# Substitutions in a minibinder against Cyclic-phosphate processing Receiver domain-containing protein

The target is Cyclic-phosphate processing Receiver domain-containing protein.

Target sequence: MFPLLLWLDDLRDPKDFTDTDVFKKVIWAKTFSEALSALDGCSDNITHISLDNDLGEDKEGNDVLNFVEELLHSGELPNLREVYVHSHNPSAVDKMMLAKQSLSNYGVLLIQNKA

Starting binder sequence: MSEREFRAYQLIVSEAEKRFEDNVASYRRAVEAGDEGAADFARFQLEFSLRLKRRILARVEKRGDPAARELAERVRRLIERYEAVLAE

Predicted starting complex, target first:
Amino acid sequence: MFPLLLWLDDLRDPKDFTDTDVFKKVIWAKTFSEALSALDGCSDNITHISLDNDLGEDKEGNDVLNFVEELLHSGELPNLREVYVHSHNPSAVDKMMLAKQSLSNYGVLLIQNKA
Amino acid sequence: MSEREFRAYQLIVSEAEKRFEDNVASYRRAVEAGDEGAADFARFQLEFSLRLKRRILARVEKRGDPAARELAERVRRLIERYEAVLAE
Repeated sequence: MFPLLLWLDDLRDPKDFTDTDVFKKVIWAKTFSEALSALDGCSDNITHISLDNDLGEDKEGNDVLNFVEELLHSGELPNLREVYVHSHNPSAVDKMMLAKQSLSNYGVLLIQNKA
Repeated sequence: MSEREFRAYQLIVSEAEKRFEDNVASYRRAVEAGDEGAADFARFQLEFSLRLKRRILARVEKRGDPAARELAERVRRLIERYEAVLAE
């Protein structure tokens, strides 16, 4: 299994904000729909997810996080190890970090990762 | 299967339906350009999406309610579309 990062951010290139060299593949999703497409097409392979919250649309990174929780409940995402919250919005971070215990039940670490 | 899990499957199927043509077009463009790395990755994405749809179908077919029958039919149609592309 090789490390695969799903980076969700409508504006910020993952190469500028994280060490992408540690991942064999990085998928940059700029929208909710793109994130769900990556989760659909790479569900067995995704090892790391990093989420901004504000996507410039009605859907948010927190909506993707909720969807990830539901997929984990369904027995999907077998190789997911870590989810990062890289948002600068304190309110969004507080809300998203409430999922920490839920994700830990599936062996998934939820980590706040401020820039 | 809980209702939360069922709704998650409904959403993933809806997104797959919406993005299918774009994902296939990306695959075909990579093949035509001779970009072997991009073509391999795009093909893996189609194959894994197909595997997920097969798992969804198997789980959803066990429910007998009208919503489950509707979702199963949509998933069967998607599976056929994936199989046709991957047979090329």

All structures and effects on binding described here are computed predictions, plausible but unmeasured.

## 1. Arginine 4 to alanine and alanine 8 to valine

Both substitutions lie in the binder's first helix. Arg4 forms a salt bridge with target Glu70, and Ala8 rests against target Phe67 and Glu70.

The mutant is predicted to bind more weakly than the starting design, which remains the current lead. Its position on the target is uncertain. Losing the charge pair or crowding the interface with a branched valine could each be responsible.

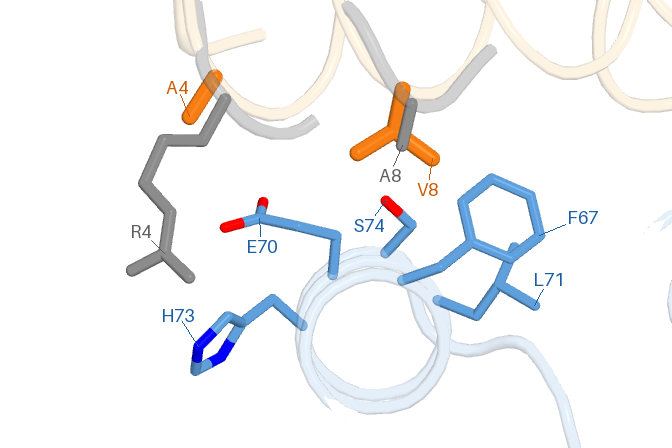
Arginine 4 to alanine and alanine 8 to valine, with old side chains in gray, new ones in orange, and target residues, including Phe67 and Glu70, in blue. Here and below, any dashes link polar atoms that lie close in one sampled model; the text goes by what most predictions agree on, which may be fewer bonds.

## 2. Arginine 19 to isoleucine

Farther along the first helix, binder Arg19 only grazes target Ser33, Glu34 and Ser37.

Isoleucine comes out behind in the prediction, with no reliable placement. These polar neighbors probably suit a flexible, charged side chain better than a short hydrophobic one, even where contact is light.

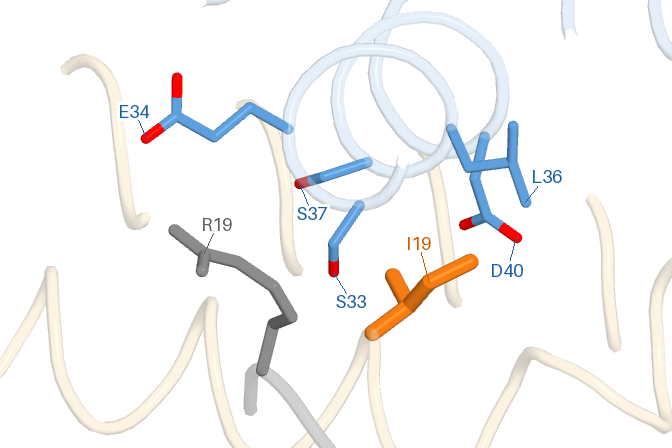
Arginine 19 to isoleucine, near target Ser33, Glu34 and Ser37.

## 3. Phenylalanine 41 to histidine

Phe41, in the binder's second helix, lies against target Lys25.

Predicted affinity falls sharply, and the new contacts cannot be trusted. Much of a lysine side chain is hydrocarbon, which makes a good partner for a phenyl ring. The smaller, more polar histidine ring may cover that surface poorly.

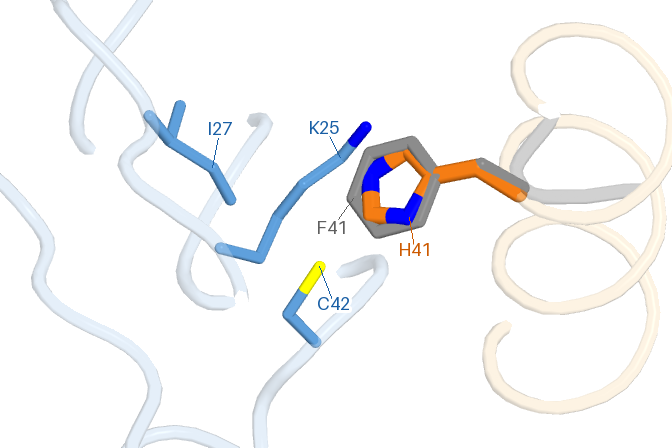
Phenylalanine 41 to histidine, overlaid on the current lead's pose, with target Lys25, Ile27 and Cys42.

## 4. Arginine 19 to leucine and lysine 53 to arginine

Binder Arg19 skims target Ser33, Glu34 and Ser37, while Lys53, in the binder's second helix, pairs with target Asp40.

This mutant comes out far behind in the prediction and has no settled binding geometry. Leucine may repeat the mismatch of isoleucine at position 19. Arginine keeps the charge at position 53, but its broader tip could fit differently, and the two effects cannot be separated.

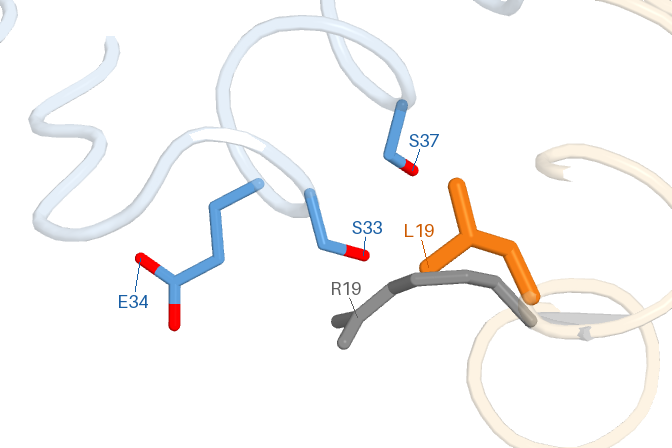
Arginine 19 to leucine, overlaid on the current lead's pose, with target Ser33, Glu34 and Ser37.

## 5. Glutamate 5 to valine

Near the start of the binder's first helix, Glu5 sits against target His73 and Ser74.

Predicted affinity rises, and this mutant becomes the current lead. Val5 touches the same two residues. Elsewhere, binder Leu52 gains contact with target Asp40, and binder Tyr9 loses its hydrogen bond to target Glu76. Valine probably helps by keeping the packing while removing a negative charge near target Glu70.

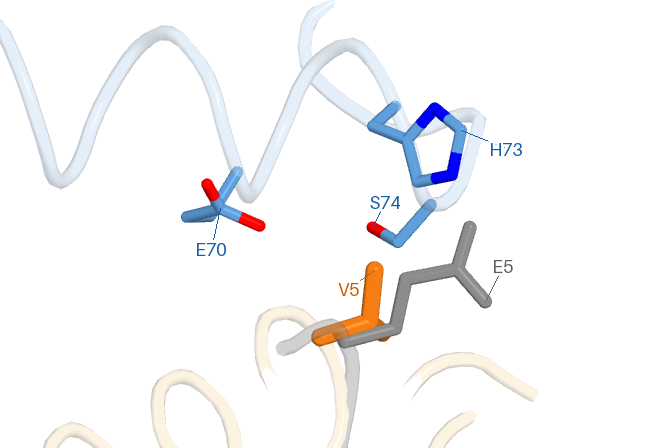
Glutamate 5 to valine, beside target Glu70, His73 and Ser74.

## 6. Tyrosine 9 to phenylalanine

In the current lead, Tyr9 of the first helix leans on target Ser74. The substitution removes only its hydroxyl group.

The mutant is predicted to bind more tightly, so Phe9 is carried forward with Val5. The ring still meets target Ser74. A hydroxyl with no hydrogen-bond partner on the target can be costly to withdraw from water, which may explain the gain in this background.

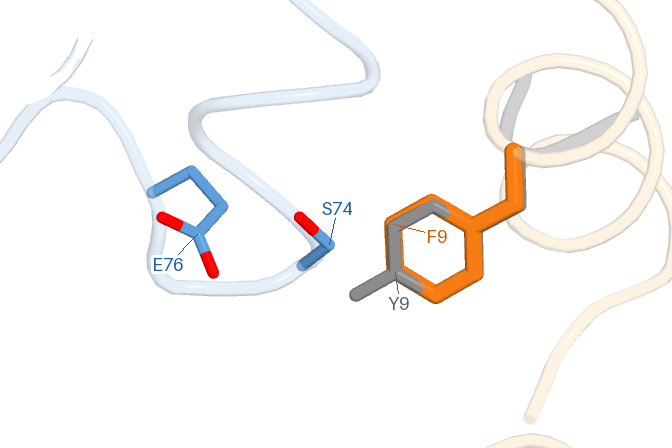
Tyrosine 9 to phenylalanine, with target Ser74 and Glu76.

## 7. Leucine 52 to lysine

Leu52, in the binder's second helix, contacts target Glu76.

With lysine, the binder is predicted to bind much more weakly and cannot be placed with confidence. A nearby acid does not guarantee a useful salt bridge. Leucine may supply nonpolar packing between charged groups, whereas lysine adds another positive charge close to binder Lys53 and Arg55.

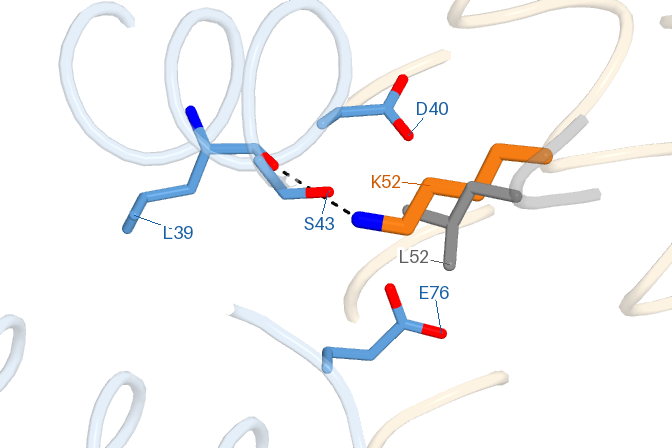
Leucine 52 to lysine, among target Leu39, Asp40, Ser43 and Glu76.

## 8. Glutamine 45 to valine

On the same binder helix, Gln45 lies across target Gly41 and Cys42.

Predicted affinity falls steeply. Val45 makes only faint contact with target Ser37 and Gly41, suggesting that it lacks the reach of glutamine. Contacts along the first helix shift too: binder Arg4 trades its packing on target Glu70 for packing and a hydrogen bond with His73, and binder Leu11 picks up Glu70. Binder Val5 and Ala8 lose target His73 and Phe67, respectively.

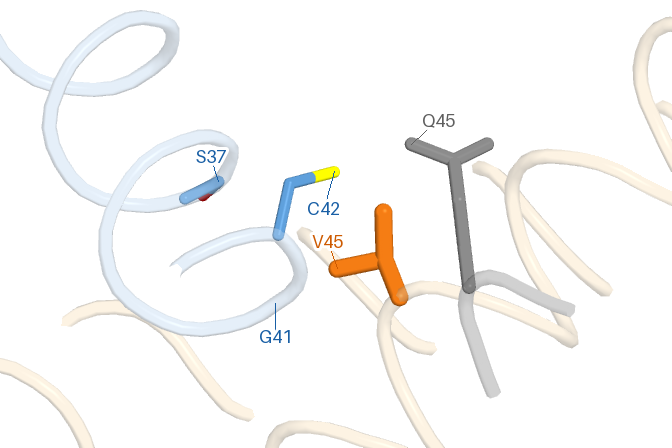
Glutamine 45 to valine, facing target Ser37, Gly41 and Cys42.

## 9. Valine 5 to glutamate and lysine 53 to tyrosine

Binder Val5 touches target His73 and Ser74, and binder Lys53 makes a salt bridge to target Asp40.

The pair comes out far behind in the prediction, without a dependable pose. Glutamate restores a residue already disfavored at position 5, and neutral tyrosine cannot replace the charge pair. Both may contribute, in unknown shares.

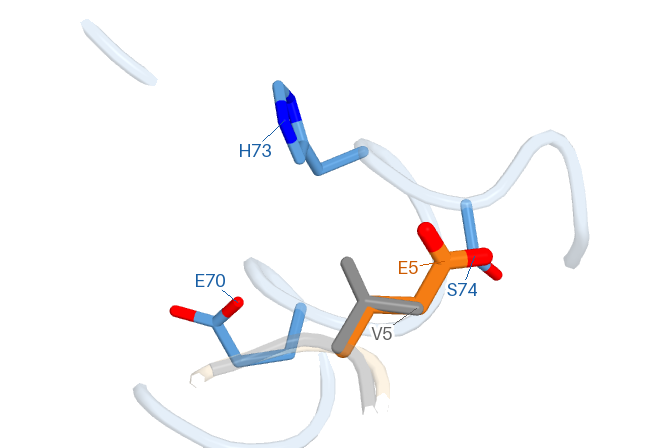
Valine 5 to glutamate, overlaid on the current lead's pose, with target Glu70, His73 and Ser74.

## 10. Glutamate 15 to arginine

Glu15, midway along the binder's first helix, hydrogen-bonds to target Ser33 and nestles against that serine and Leu36.

Reversing the charge brings a large fall in predicted affinity and leaves the binding mode unresolved. Glutamate can accept a hydrogen bond from serine, while the arginine side chain is a donor and considerably longer. Either difference could disrupt this contact.

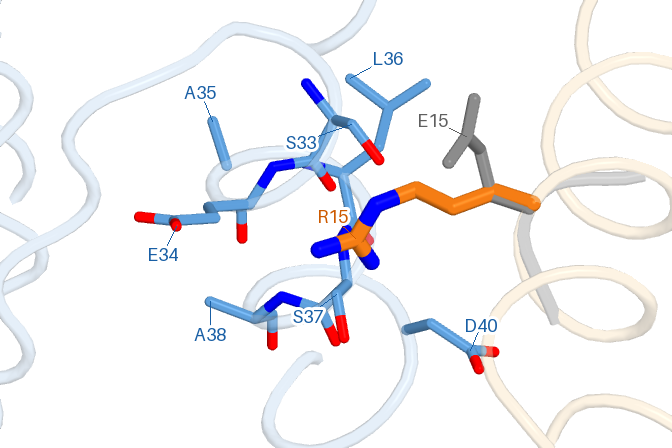
Glutamate 15 to arginine, overlaid on the current lead's pose, near target Ser33, Leu36 and Ser37.

## 11. Isoleucine 12 to asparagine and glutamate 15 to lysine

In the binder's first helix, Ile12 presses against target Asp40 and Phe67. One turn away, Glu15 holds its hydrogen bond to target Ser33.

This mutant is predicted to bind far more weakly, and its contacts are uncertain. Asparagine would put a polar amide against an aromatic surface, while lysine, like arginine, removes the acceptor at position 15. Neither can be assigned the loss alone.

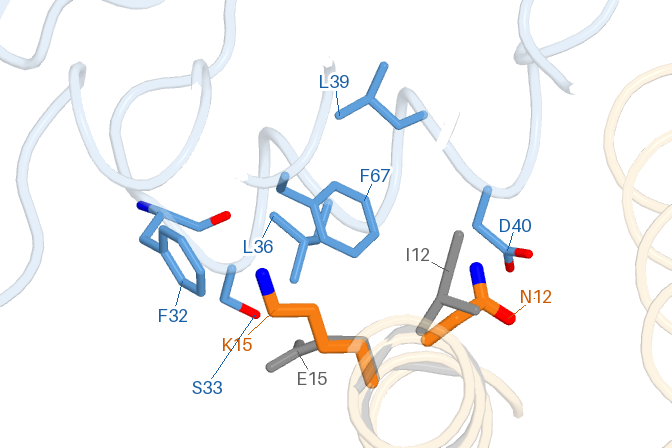
Isoleucine 12 to asparagine and glutamate 15 to lysine, overlaid on the current lead's pose, with target Ser33, Leu36, Asp40 and Phe67.

## 12. Leucine 11 to asparagine

Leu11, also in the binder's first helix, covers a hydrophobic patch made of target Phe32, Leu36 and Phe67.

Asparagine comes out far behind in the prediction, and no convincing complex emerges. The two side chains branch similarly, so polarity is the likely problem. An amide buried here would give up water without finding hydrogen-bond partners among these side chains.

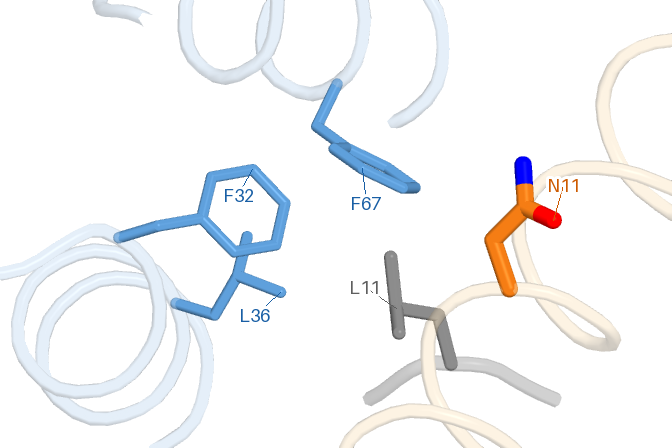
Leucine 11 to asparagine, at target Phe32, Leu36 and Phe67.

## 13. Arginine 4 to leucine

Binder Arg4 both lies along target Glu70 and pairs with its charge.

Predicted affinity falls by a wide margin. Leu4 still touches Glu70, but the salt bridge is gone. Because contact survives, the result suggests that the charge of arginine matters more here than its packing.

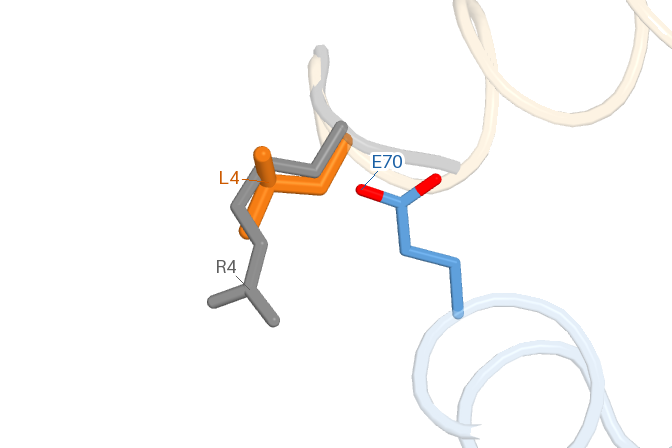
Arginine 4 to leucine, next to target Glu70.

## 14. Arginine 4 to isoleucine and glutamine 45 to leucine

These substitutions involve both contacting helices of the binder. Arg4 pairs with target Glu70, and Gln45 covers target Gly41 and Cys42.

The mutant is predicted to bind much more weakly, with no trustworthy placement. Isoleucine, like leucine at position 4, cannot form the salt bridge. That could account for the loss, so the effect of Leu45 remains unclear.

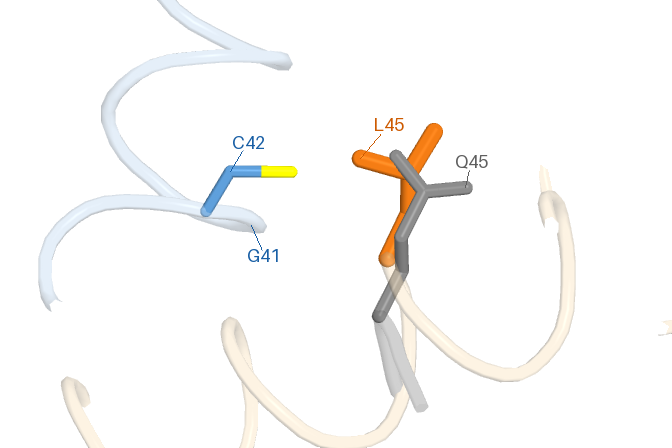
Glutamine 45 to leucine, with target Gly41 and Cys42.

## 15. Serine 49 to lysine and arginine 55 to lysine

In the binder's second helix, Ser49 sits against target Asp40 and hydrogen-bonds to it. Binder Arg55 forms salt bridges with target Asp44 and Glu76.

In the prediction this pair comes out far behind, and its orientation is poorly defined. Lysine may be too long for the space serine occupies. At position 55 it keeps the charge but may span the two acids less well than the forked tip of arginine.

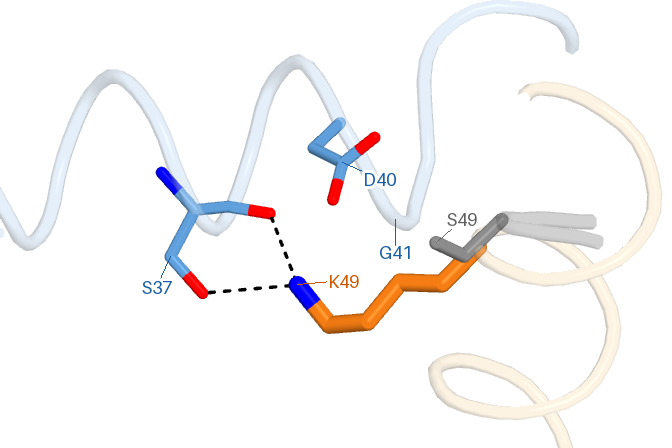
Serine 49 to lysine, near target Ser37, Asp40 and Gly41.

## 16. Arginine 55 to serine

Here binder Arg55, the partner of target Asp44 and Glu76, changes alone.

Predicted affinity falls greatly, and the modelled complex is too uncertain to inspect. Serine has neither the length nor the charge to link those acids, so the lost salt bridges are the likely cause.

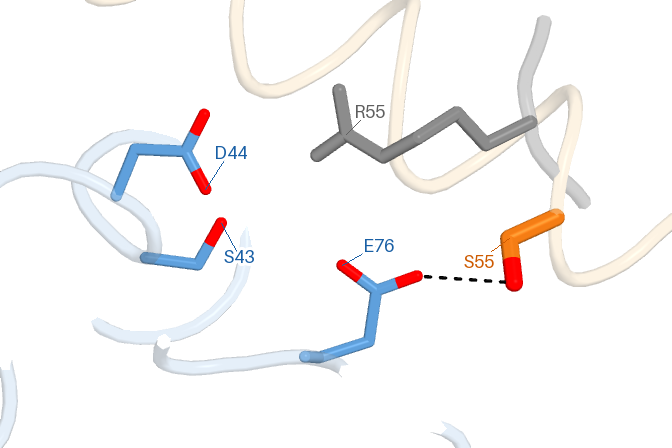
Arginine 55 to serine, with target Ser43, Asp44 and Glu76.

## 17. Glutamine 45 to phenylalanine

An aromatic ring replaces binder Gln45 where it meets target Gly41 and Cys42.

The mutant is predicted to bind far more weakly and finds no clear position on the target. The rigid ring may be too bulky so close to the target backbone. Together with the valine result, this suggests a preference for a slender, flexible side chain, perhaps with a polar tip.

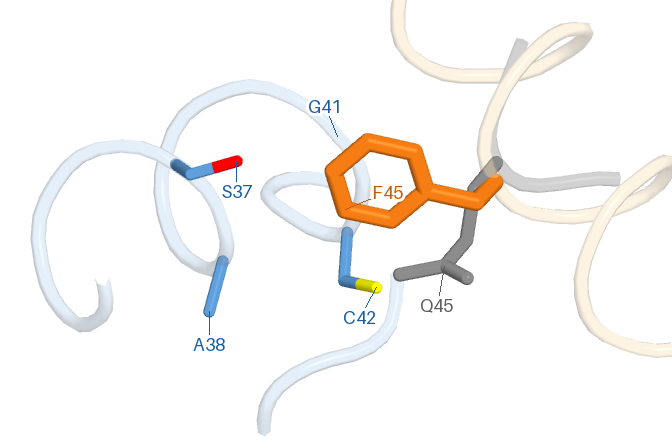
Glutamine 45 to phenylalanine, facing target Ser37, Ala38, Gly41 and Cys42.

## 18. Phenylalanine 44 to leucine and phenylalanine 48 to glycine

These rings sit one turn apart on the binder's second helix. Phe44 touches target Asn45, and Phe48 touches target Asp44 and Asn45.

Predicted affinity rises substantially, and both substitutions enter the current lead. Leu44 now meets target Phe2, while Gly48 only brushes target Asp40 and Gly41. Binder Phe41 gains contacts with target Leu4 and Cys42. Removing bulk beside a polar target loop may let the helix settle more snugly, even though glycine usually destabilizes helices. Neither substitution is tested alone, so the credit belongs to the pair.

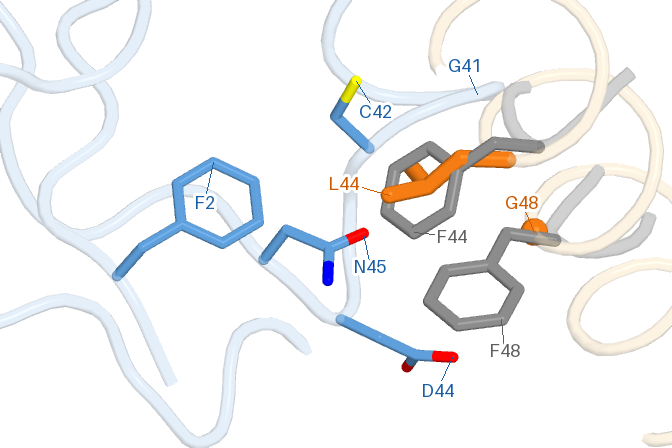
Phenylalanine 44 to leucine and phenylalanine 48 to glycine, with target Phe2, Gly41, Asp44 and Asn45.

## 19. Valine 5 to isoleucine and phenylalanine 9 to tyrosine

Binder Val5 contacts target His73 and Ser74, and binder Phe9 also rests on that serine.

Predicted affinity is essentially unchanged, and the current lead stays. Ile5 keeps the contacts of valine, while Tyr9 keeps the ring contact and adds a hydrogen bond to target Ser74. That bond may offset the cost of the hydroxyl, or the two substitutions may have opposing effects.

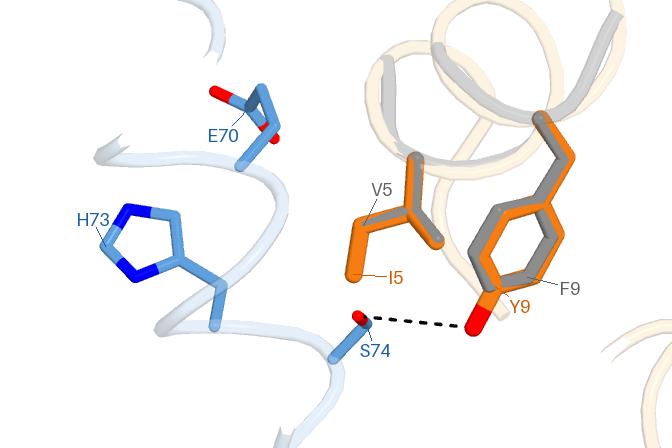
Valine 5 to isoleucine and phenylalanine 9 to tyrosine, beside target Glu70, His73 and Ser74.

## The final design

The best design in the series is mutant 18, which is predicted to bind far more tightly than the start. It carries glutamate 5 to valine, tyrosine 9 to phenylalanine, phenylalanine 44 to leucine and phenylalanine 48 to glycine, and its interface is modelled with confidence.

Final binder sequence: MSERVFRAFQLIVSEAEKRFEDNVASYRRAVEAGDEGAADFARLQLEGSLRLKRRILARVEKRGDPAARELAERVRRLIERYEAVLAE

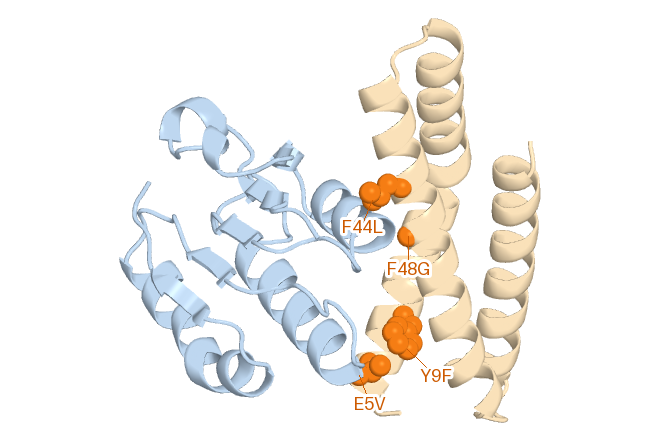
The whole final complex, with the target in pale blue, the binder in pale orange and side chains that differ from the start as orange spheres.

## What this target wants from a binder

On the binder's first helix, the predictions favor a hydrophobic center with polar contacts at either end. Leu11 covers target Phe32, Leu36 and Phe67, supported by binder Ala8 and Ile12, neither of which is changed alone. Binder Arg4 supplies a positive charge for target Glu70, and binder Glu15 a hydrogen-bond acceptor for target Ser33. A modest nonpolar residue at binder position 5 and an aromatic ring at position 9 suit the surface around target Ser74.

On the second helix, they favor nonpolar Phe41 against target Leu4, Lys25, Ile27 and Cys42, and slender Gln45 over target Gly41. Leucine and glycine together are preferred to two phenylalanines at binder positions 44 and 48. Around nonpolar Leu52, the binder answers the target's acids: Ser49 and Lys53 engage target Asp40, while Arg55 links target Asp44 and Glu76. Binder Arg51 and Arg59 add salt bridges in the final model, though their importance is untested.

The predictions argue against removing the charge at binder positions 4 and 55, reversing it at 15, making 11, 41 or 52 more polar, and placing hydrophobic side chains at 19 or 45.